Designing a minibinder for a Streptomyces SUKH-3 immunity protein

A tryptophan on one of the target's strands, next to a glutamate in the adjoining loop, was the landmark of this site. The target was the SUKH-3 immunity protein of a Streptomyces toxin-antitoxin system, and the binder was a helical miniprotein of 69 residues. Every structure and every effect on binding described here was computed, and none was measured.

Target sequence: MGVTLPGYMDLDAYDRADTRLRGRGTDRMNDSSDRRAIQEIRIALPETADLQVQPLDLDDACRRYTEDGYEVTAQLRQFLAVYGELTVAWTSGEWTHELTTSVERALESTHATPRTLAVLTKRLGFPVSLVGTAFDTEEAVLLAENGDILLYGDAGFQRVASGFGSAVRALVTGDWDKSYF

Starting binder: PPPTAEERERVYLAFRAVFRRKVARALREGGEEGEAEIEDLFAQMAAFHEAMRAGDFERMEELLRELRR

Co-folded model of the target and the binder:
């Protein structure tokens, strides 16, 4: 496993991305979605975790991904339909953390670009899609072809869970394999 | 007293900047020494991410000081 160096890390893009780091509030919108999968996540989370859902316009979401240069696979489209525009906030110690599938926030990620994803797919040996961001670092949340949820950031990859619902719970509880690959 | 969001962001951005510069230097130097340094730099970044996720600002600052050496 050990430490890995992405052979195609774009250090210049890395510098430009640094100027985009900003705090984001977690209380933007009322929950107006009645998607069953999101309700199951809400039930499984501690009462202290805050879960917010924004309305989803699936065709617009896919268009925005495409306009930014990302491929919208059937898997990504289905993910957005089920889990898009979700924000979860929770506290660890004195810090509030956030996980979001906001399309706007995902497309502003400082860790992933369309070029970066192509490099990561080649390195991983399987396709991944950008589906969100997590933590103050806004680390990229990736959906692997087999349904695994990965975190990707400056230190490499971590596998969080199989499936998004399990990944949300794992991130909120801090209970996932911290090994980097 | 707990750090503000701005203090956390400032330390994080500083760490990324130093990390980036050291990785770029290690890549230019290459060889076994460059590869060993890159491995160590990534281990330091992993430790920094863990400190950040734990909300451990003192550890974040310590890691930044160590990276700057």
């Amino acid at each position: 496993m050990g430490v890995t160096l992405p052979g195609y890390m774009d250090l210049d893009a890395y510098d430009r991305a640094d100027t985009r780091l900003r705090g984001r509030g977690t209380d933007r919108m009322n929950d107006s979605s009645d998607r069953r999968a999101i309700q199951e996540i809400r039930i499984a989370l501690p009462e202290t975790a805050d879960l917010q859902v924004q309305p989803l316009d699936l065709d617009d979401a896919c268009r925005r991904y495409t306009e930014d240069g990302y491929e919208v696979t059937a898997q990504l489209r289905q993910f957005l339909a089920v889990y898009g525009e979700l924000t979860v906030a929770w506290t660890s110690g004195e810090w509030t953390h956030e996980l979001t599938t906001s399309v706007e926030r995902a497309l502003e990620s400082t860790h992933a670009t369309p070029r970066t994803l192509a490099v990561l797919t080649k390195r991983l040996g399987f396709p991944v899609s950008l589906v969100g961001t997590a933590f103050d670092t806004e680390e990229a949340v990736l959906l692997a072809e087999n349904g695994d949820i990965l975190l990707y950031g400056d230190a490499g990859f971590q596998r969080v869970a199989s499936g998004f619902g399990s990944a949300v719970r794992a991130l909120v509880t801090g209970d996932w394999d911290k090994s980097y690959f | 007293p707990p750090p503000t969001a701005e203090e956390r962001e400032r330390v994080y951005l500083a760490f990324r900047a130093v990390f980036r510069r050291k990785v770029a230097r290690a890549l230019r130097e290459g060889g076994e020494e460059g590869e060993a340094e890159i491995e160590d730099l990534f281990a330091q970044m992993a430790a920094f991410h863990e400190a950040m996720r734990a909300g451990d600002f003192e550890r974040m600052e310590e890691l930044l000081r160590e990276l700057r050496r």

In the starting model, binder R8 on helix 1 lay against that tryptophan, W95, and formed a salt bridge with target D136. Further along, Y12 rested on target T137 and R16 paired with target D154. From helix 2, H49 and R53 converged on target E139. Each candidate carried one swap in the binder and was compared with the running best, initially the starting design.

Y12R gave a large predicted loss. The helix 1 tyrosine had packed against target T137, whereas with arginine the binder could not be placed reliably. A flexible, charged chain was probably a poor substitute for a flat ring against threonine.

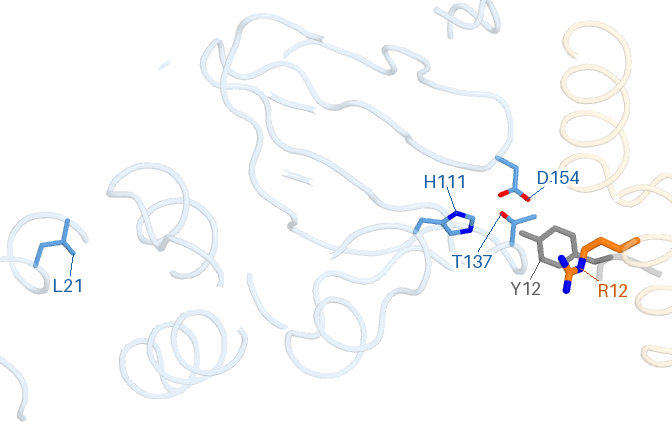
Y12R near target H111, T137 and D154, with the old side chain in gray, the new one in orange and target residues in blue. Throughout, dashed lines are the polar contacts of just the one model drawn; some don't hold up in repeat predictions, and the text doesn't count them.

E9K was expected to enhance affinity and became the running best. Neither side chain at this helix 1 position kept a steady contact with the target, and binder R16 even lost its salt bridge to target D154. The contacts did not explain the gain, although added positive charge may have suited the site's many acidic residues.

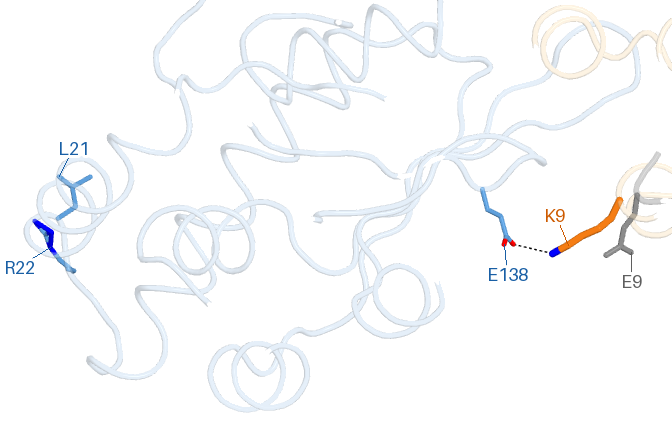
E9K with target L21, R22 and E138.

With R16V, the modelled interface deteriorated sharply. In the running best, this arginine hydrogen-bonded to target T110 and lay against D154. Valine, short and nonpolar, left the binder without a dependable pose, which suggested that arginine's reach and polar tip mattered.

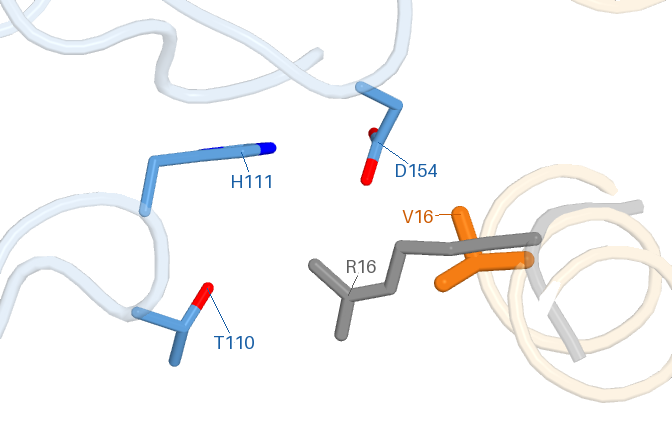
R16V with target T110, H111 and D154.

A54S left predicted binding essentially unchanged and was not kept. The helix 2 alanine only grazed target S92, and serine grazed S92 and G93, while binder P3 slipped off target W95. One small side chain seemed as good as the other at this edge.

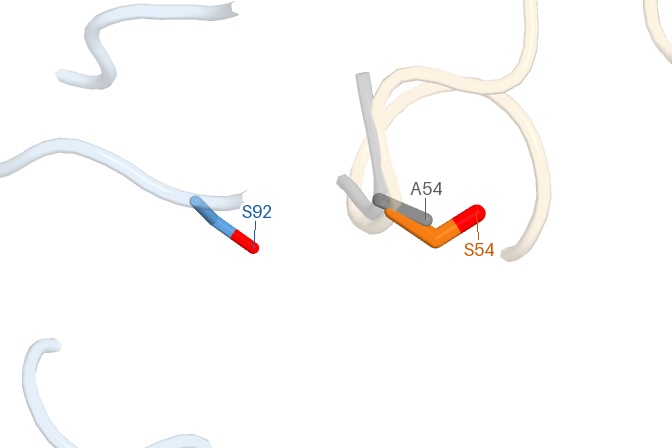
A54S beside target S92.

R16E was a much poorer predicted binder. Arginine's contacts with target T110 and D154 gave way to an uncertain pose. Glutamate could not donate arginine's hydrogen bonds, and its negative charge was probably unwelcome beside D154.

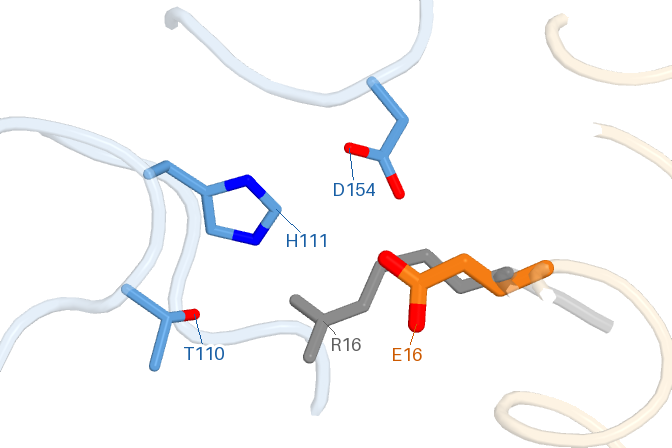
R16E with target T110, H111 and D154.

G55V was expected to reduce affinity greatly. The glycine, in the loop after helix 2, had hydrogen-bonded to target W95 through its backbone, and valine packed against W95 instead. Binder R16 traded packing on target D154 for a salt bridge, and H49 gained a hydrogen bond to target Y180, but these did not compensate. The turn may have needed a backbone shape that glycine adopts easily and branched valine resists.

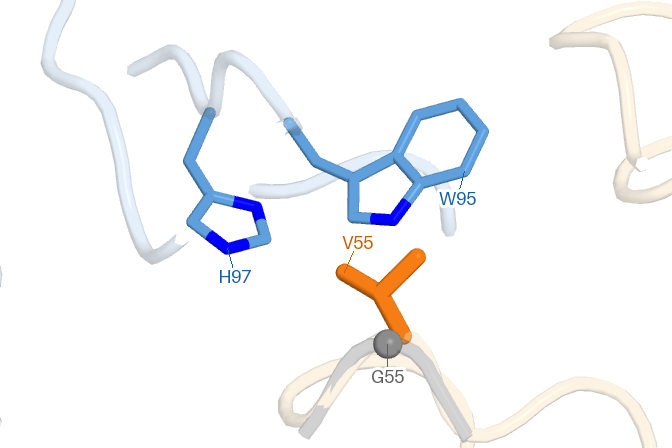
G55V with target W95 and H97, the old binder overlaid on the new pose.

F19V brought a steep predicted loss. The helix 1 phenylalanine had lain against target D154, and with valine no trustworthy pose emerged. The smaller side chain may have left a gap at the interface or between the binder's own helices.

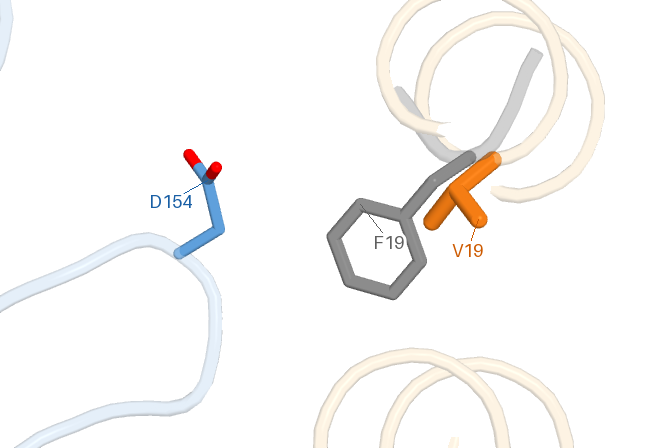
F19V beside target D154.

With F42R, the modelled interface improved, making E9K/F42R the running best. The helix 2 phenylalanine had packed on target A155, whereas arginine sat near the like charge of target R123, hardly an obvious advantage. Elsewhere, however, binder R16 regained its salt bridge with D154 and added a hydrogen bond to the backbone of target T110, and H49 bonded to target Y180. The benefit may therefore have been indirect, through a small change in how the helices sat.

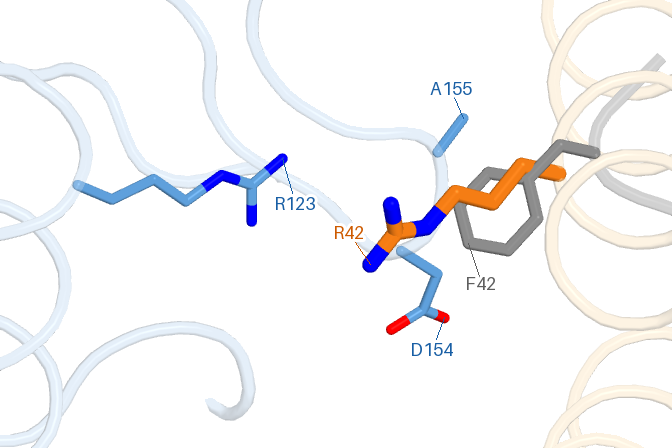
F42R with target R123, D154 and A155.

Y12R, repeated on this new background, was again a far poorer predicted binder. Tyrosine's packing on target T137 was lost, along with any reliable placement of the binder. Extra positive charge evidently did not help at every position.

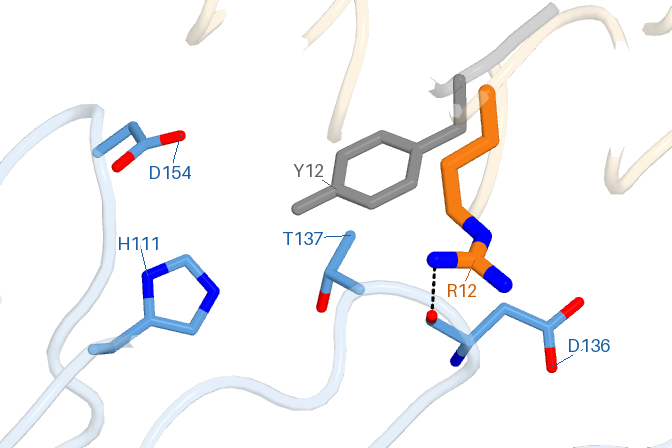
Y12R in the E9K/F42R binder, with target H111, D136, T137 and D154.

P2E made no appreciable difference to predicted affinity, and the running best stood. Both proline and glutamate in the N-terminal loop packed against target E94. The swap brought two negative charges together, but a mobile, water-exposed chain end could plausibly absorb that.

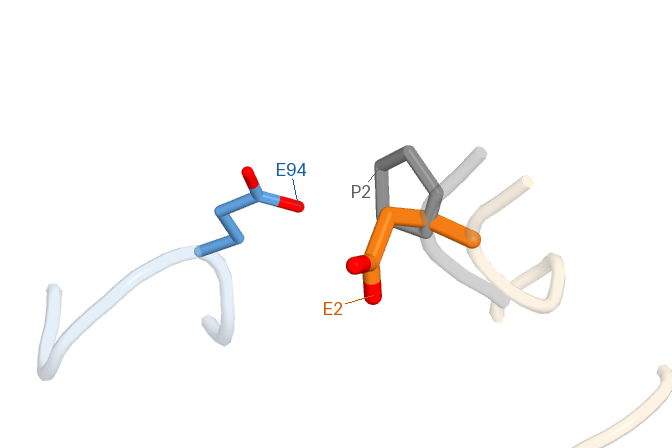
P2E beside target E94.

R16A produced a large predicted loss. By then the arginine hydrogen-bonded to target T110 and H111 and formed a salt bridge with D154, while alanine only brushed D154. Since alanine added neither bulk nor charge, the three swaps at this position pointed to the loss of arginine itself as the shared cost.

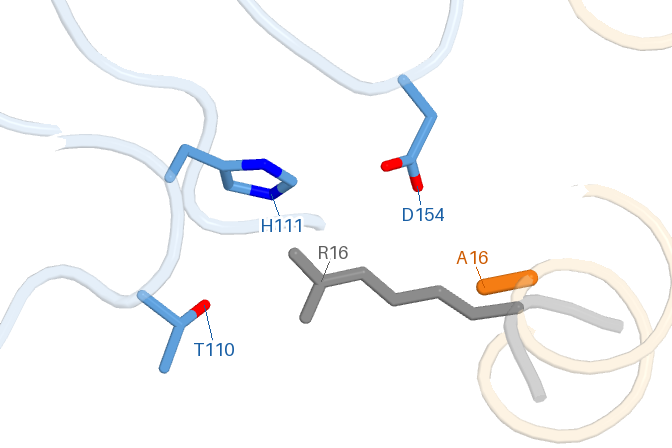
R16A with target T110, H111 and D154.

D56S gave a predicted gain, and E9K/F42R/D56S became the running best. The aspartate, in the loop before helix 3, had no lasting target contact, and serine only skimmed target E94 and W95. Its neighbors changed more: G55 formed a backbone-to-backbone hydrogen bond with E94, and the backbone of F57 also bonded to E94. Binder P3 took over from P2 in packing on E94, while R16 gave up its bonds to target T110. Removing a negative charge probably let the loop settle closer to the glutamate.

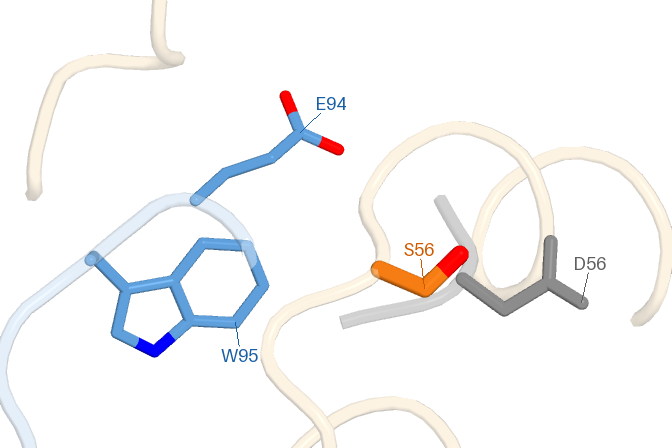
D56S with target E94 and W95.

P3E was expected to reduce affinity. The N-terminal proline had packed on both target E94 and W95, whereas glutamate made a hydrogen bond to W95. Binder R16 gained bonds to target T110 and H111, but G55 and F57 lost theirs to E94. Proline's rigid ring may have helped hold this corner together.

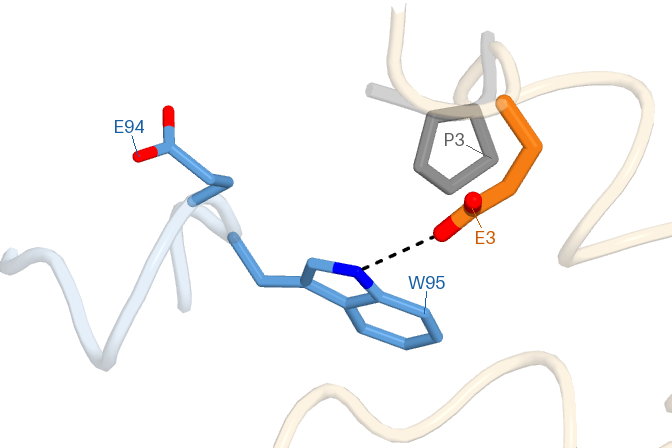
P3E with target E94 and W95.

P3N was a much poorer predicted binder. Asparagine scarcely reached target W95, and the G55 and F57 bonds to E94 vanished again, despite new contacts from binder Y12 to target H111 and from R16 to D154. Asparagine is neutral, so the losses at this position were better explained by the missing proline than by charge.

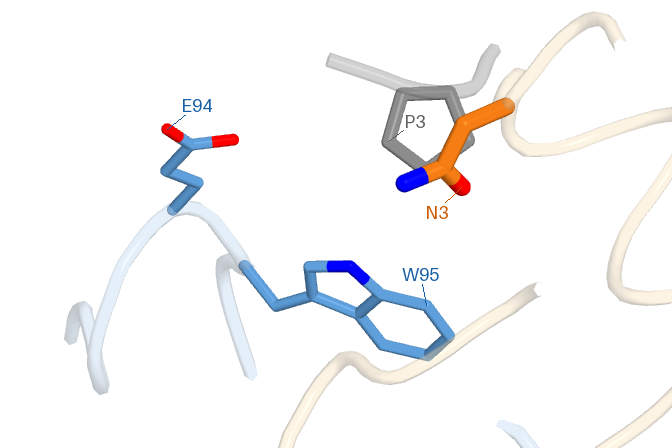
P3N with target E94 and W95.

With R8K, the modelled interface deteriorated severely. Lysine kept both of arginine's contacts, packing on target W95 and pairing with D136, and binder R16 gained bonds to target T110 and H111. Yet P3, G55 and F57 all let go of target E94. Arginine's broad, flat guanidinium group may have held the tryptophan and its adjoining loop in a way that lysine could not.

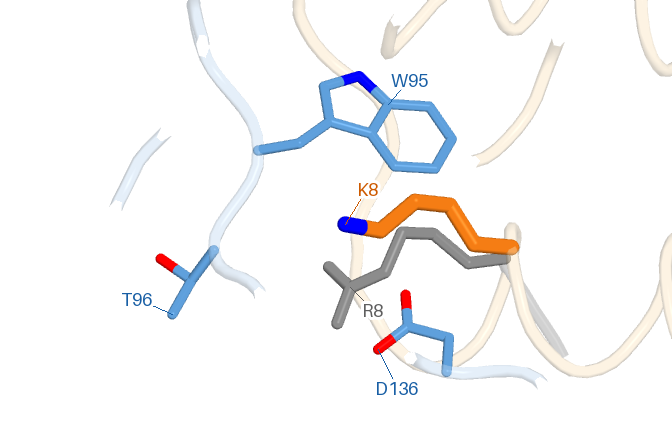
R8K with target W95, T96 and D136.

F57D was expected to reduce affinity substantially. The helix 3 phenylalanine had bonded to target E94 through its backbone, while aspartate lay against W95 instead. Binder P3 lost both E94 and W95, and G55 lost its bond to E94. A new salt bridge from binder R20 to target D154 and packing of M52 on W95 did not make up for this. An acid near E94, or the loss of a ring supporting the binder's fold, could have been responsible.

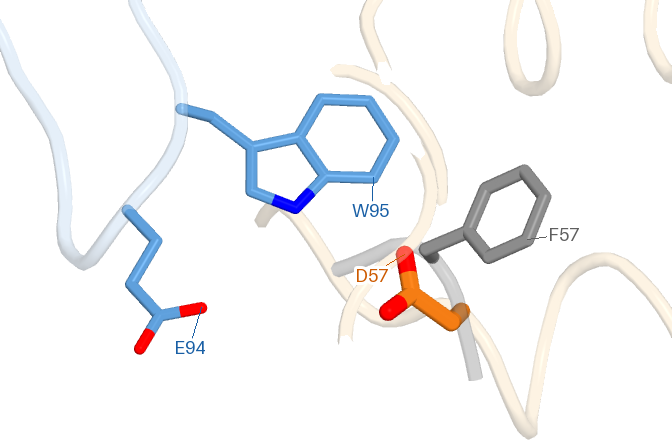
F57D with target E94 and W95.

The best design overall was E9K/F42R/D56S, a far better predicted binder than the start, with a confidently modelled interface.

Final binder: PPPTAEERKRVYLAFRAVFRRKVARALREGGEEGEAEIEDLRAQMAAFHEAMRAGSFERMEELLRELRR

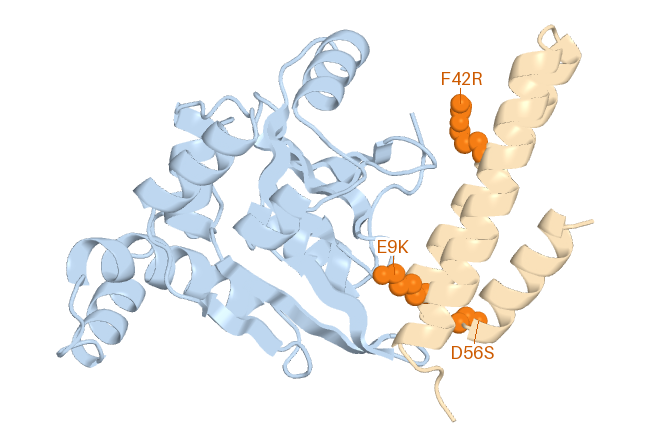
The whole final complex, with the target in pale blue, the binder in pale orange and the changed side chains as orange spheres.

Taken together, the predictions favored a binder that enclosed target E94 and W95, with proline at position 3 packing on both, arginine at 8 spanning W95 and D136, and glycine at 55 and phenylalanine at 57 bonding to E94 through the backbone. Along helix 1, they favored tyrosine at 12 against target T137, arginine at 16 toward D154, and a bulky aromatic at 19. Helix 2 supplied M45 against target D154 and A155, H49 and M52 against T137, and R53, which packed on F135 and W176, paired with E139 and hydrogen-bonded to H97 and Q158. Those four positions were never varied, so their importance rested on contacts alone.

The predictions also favored lysine at 9, arginine at 42 and a small neutral serine at 56, each making the binder more positive without a strong new contact of its own, while positions 2 and 54 tolerated the swaps tried. They disfavored acids at 3, 16, 56 and 57, smaller side chains at 16 and 19, arginine at 12, valine at 55 and even lysine at 8. Once the backbone bonds to target E94 had formed, every swap that disrupted them was a predicted loss, whatever contacts it added elsewhere.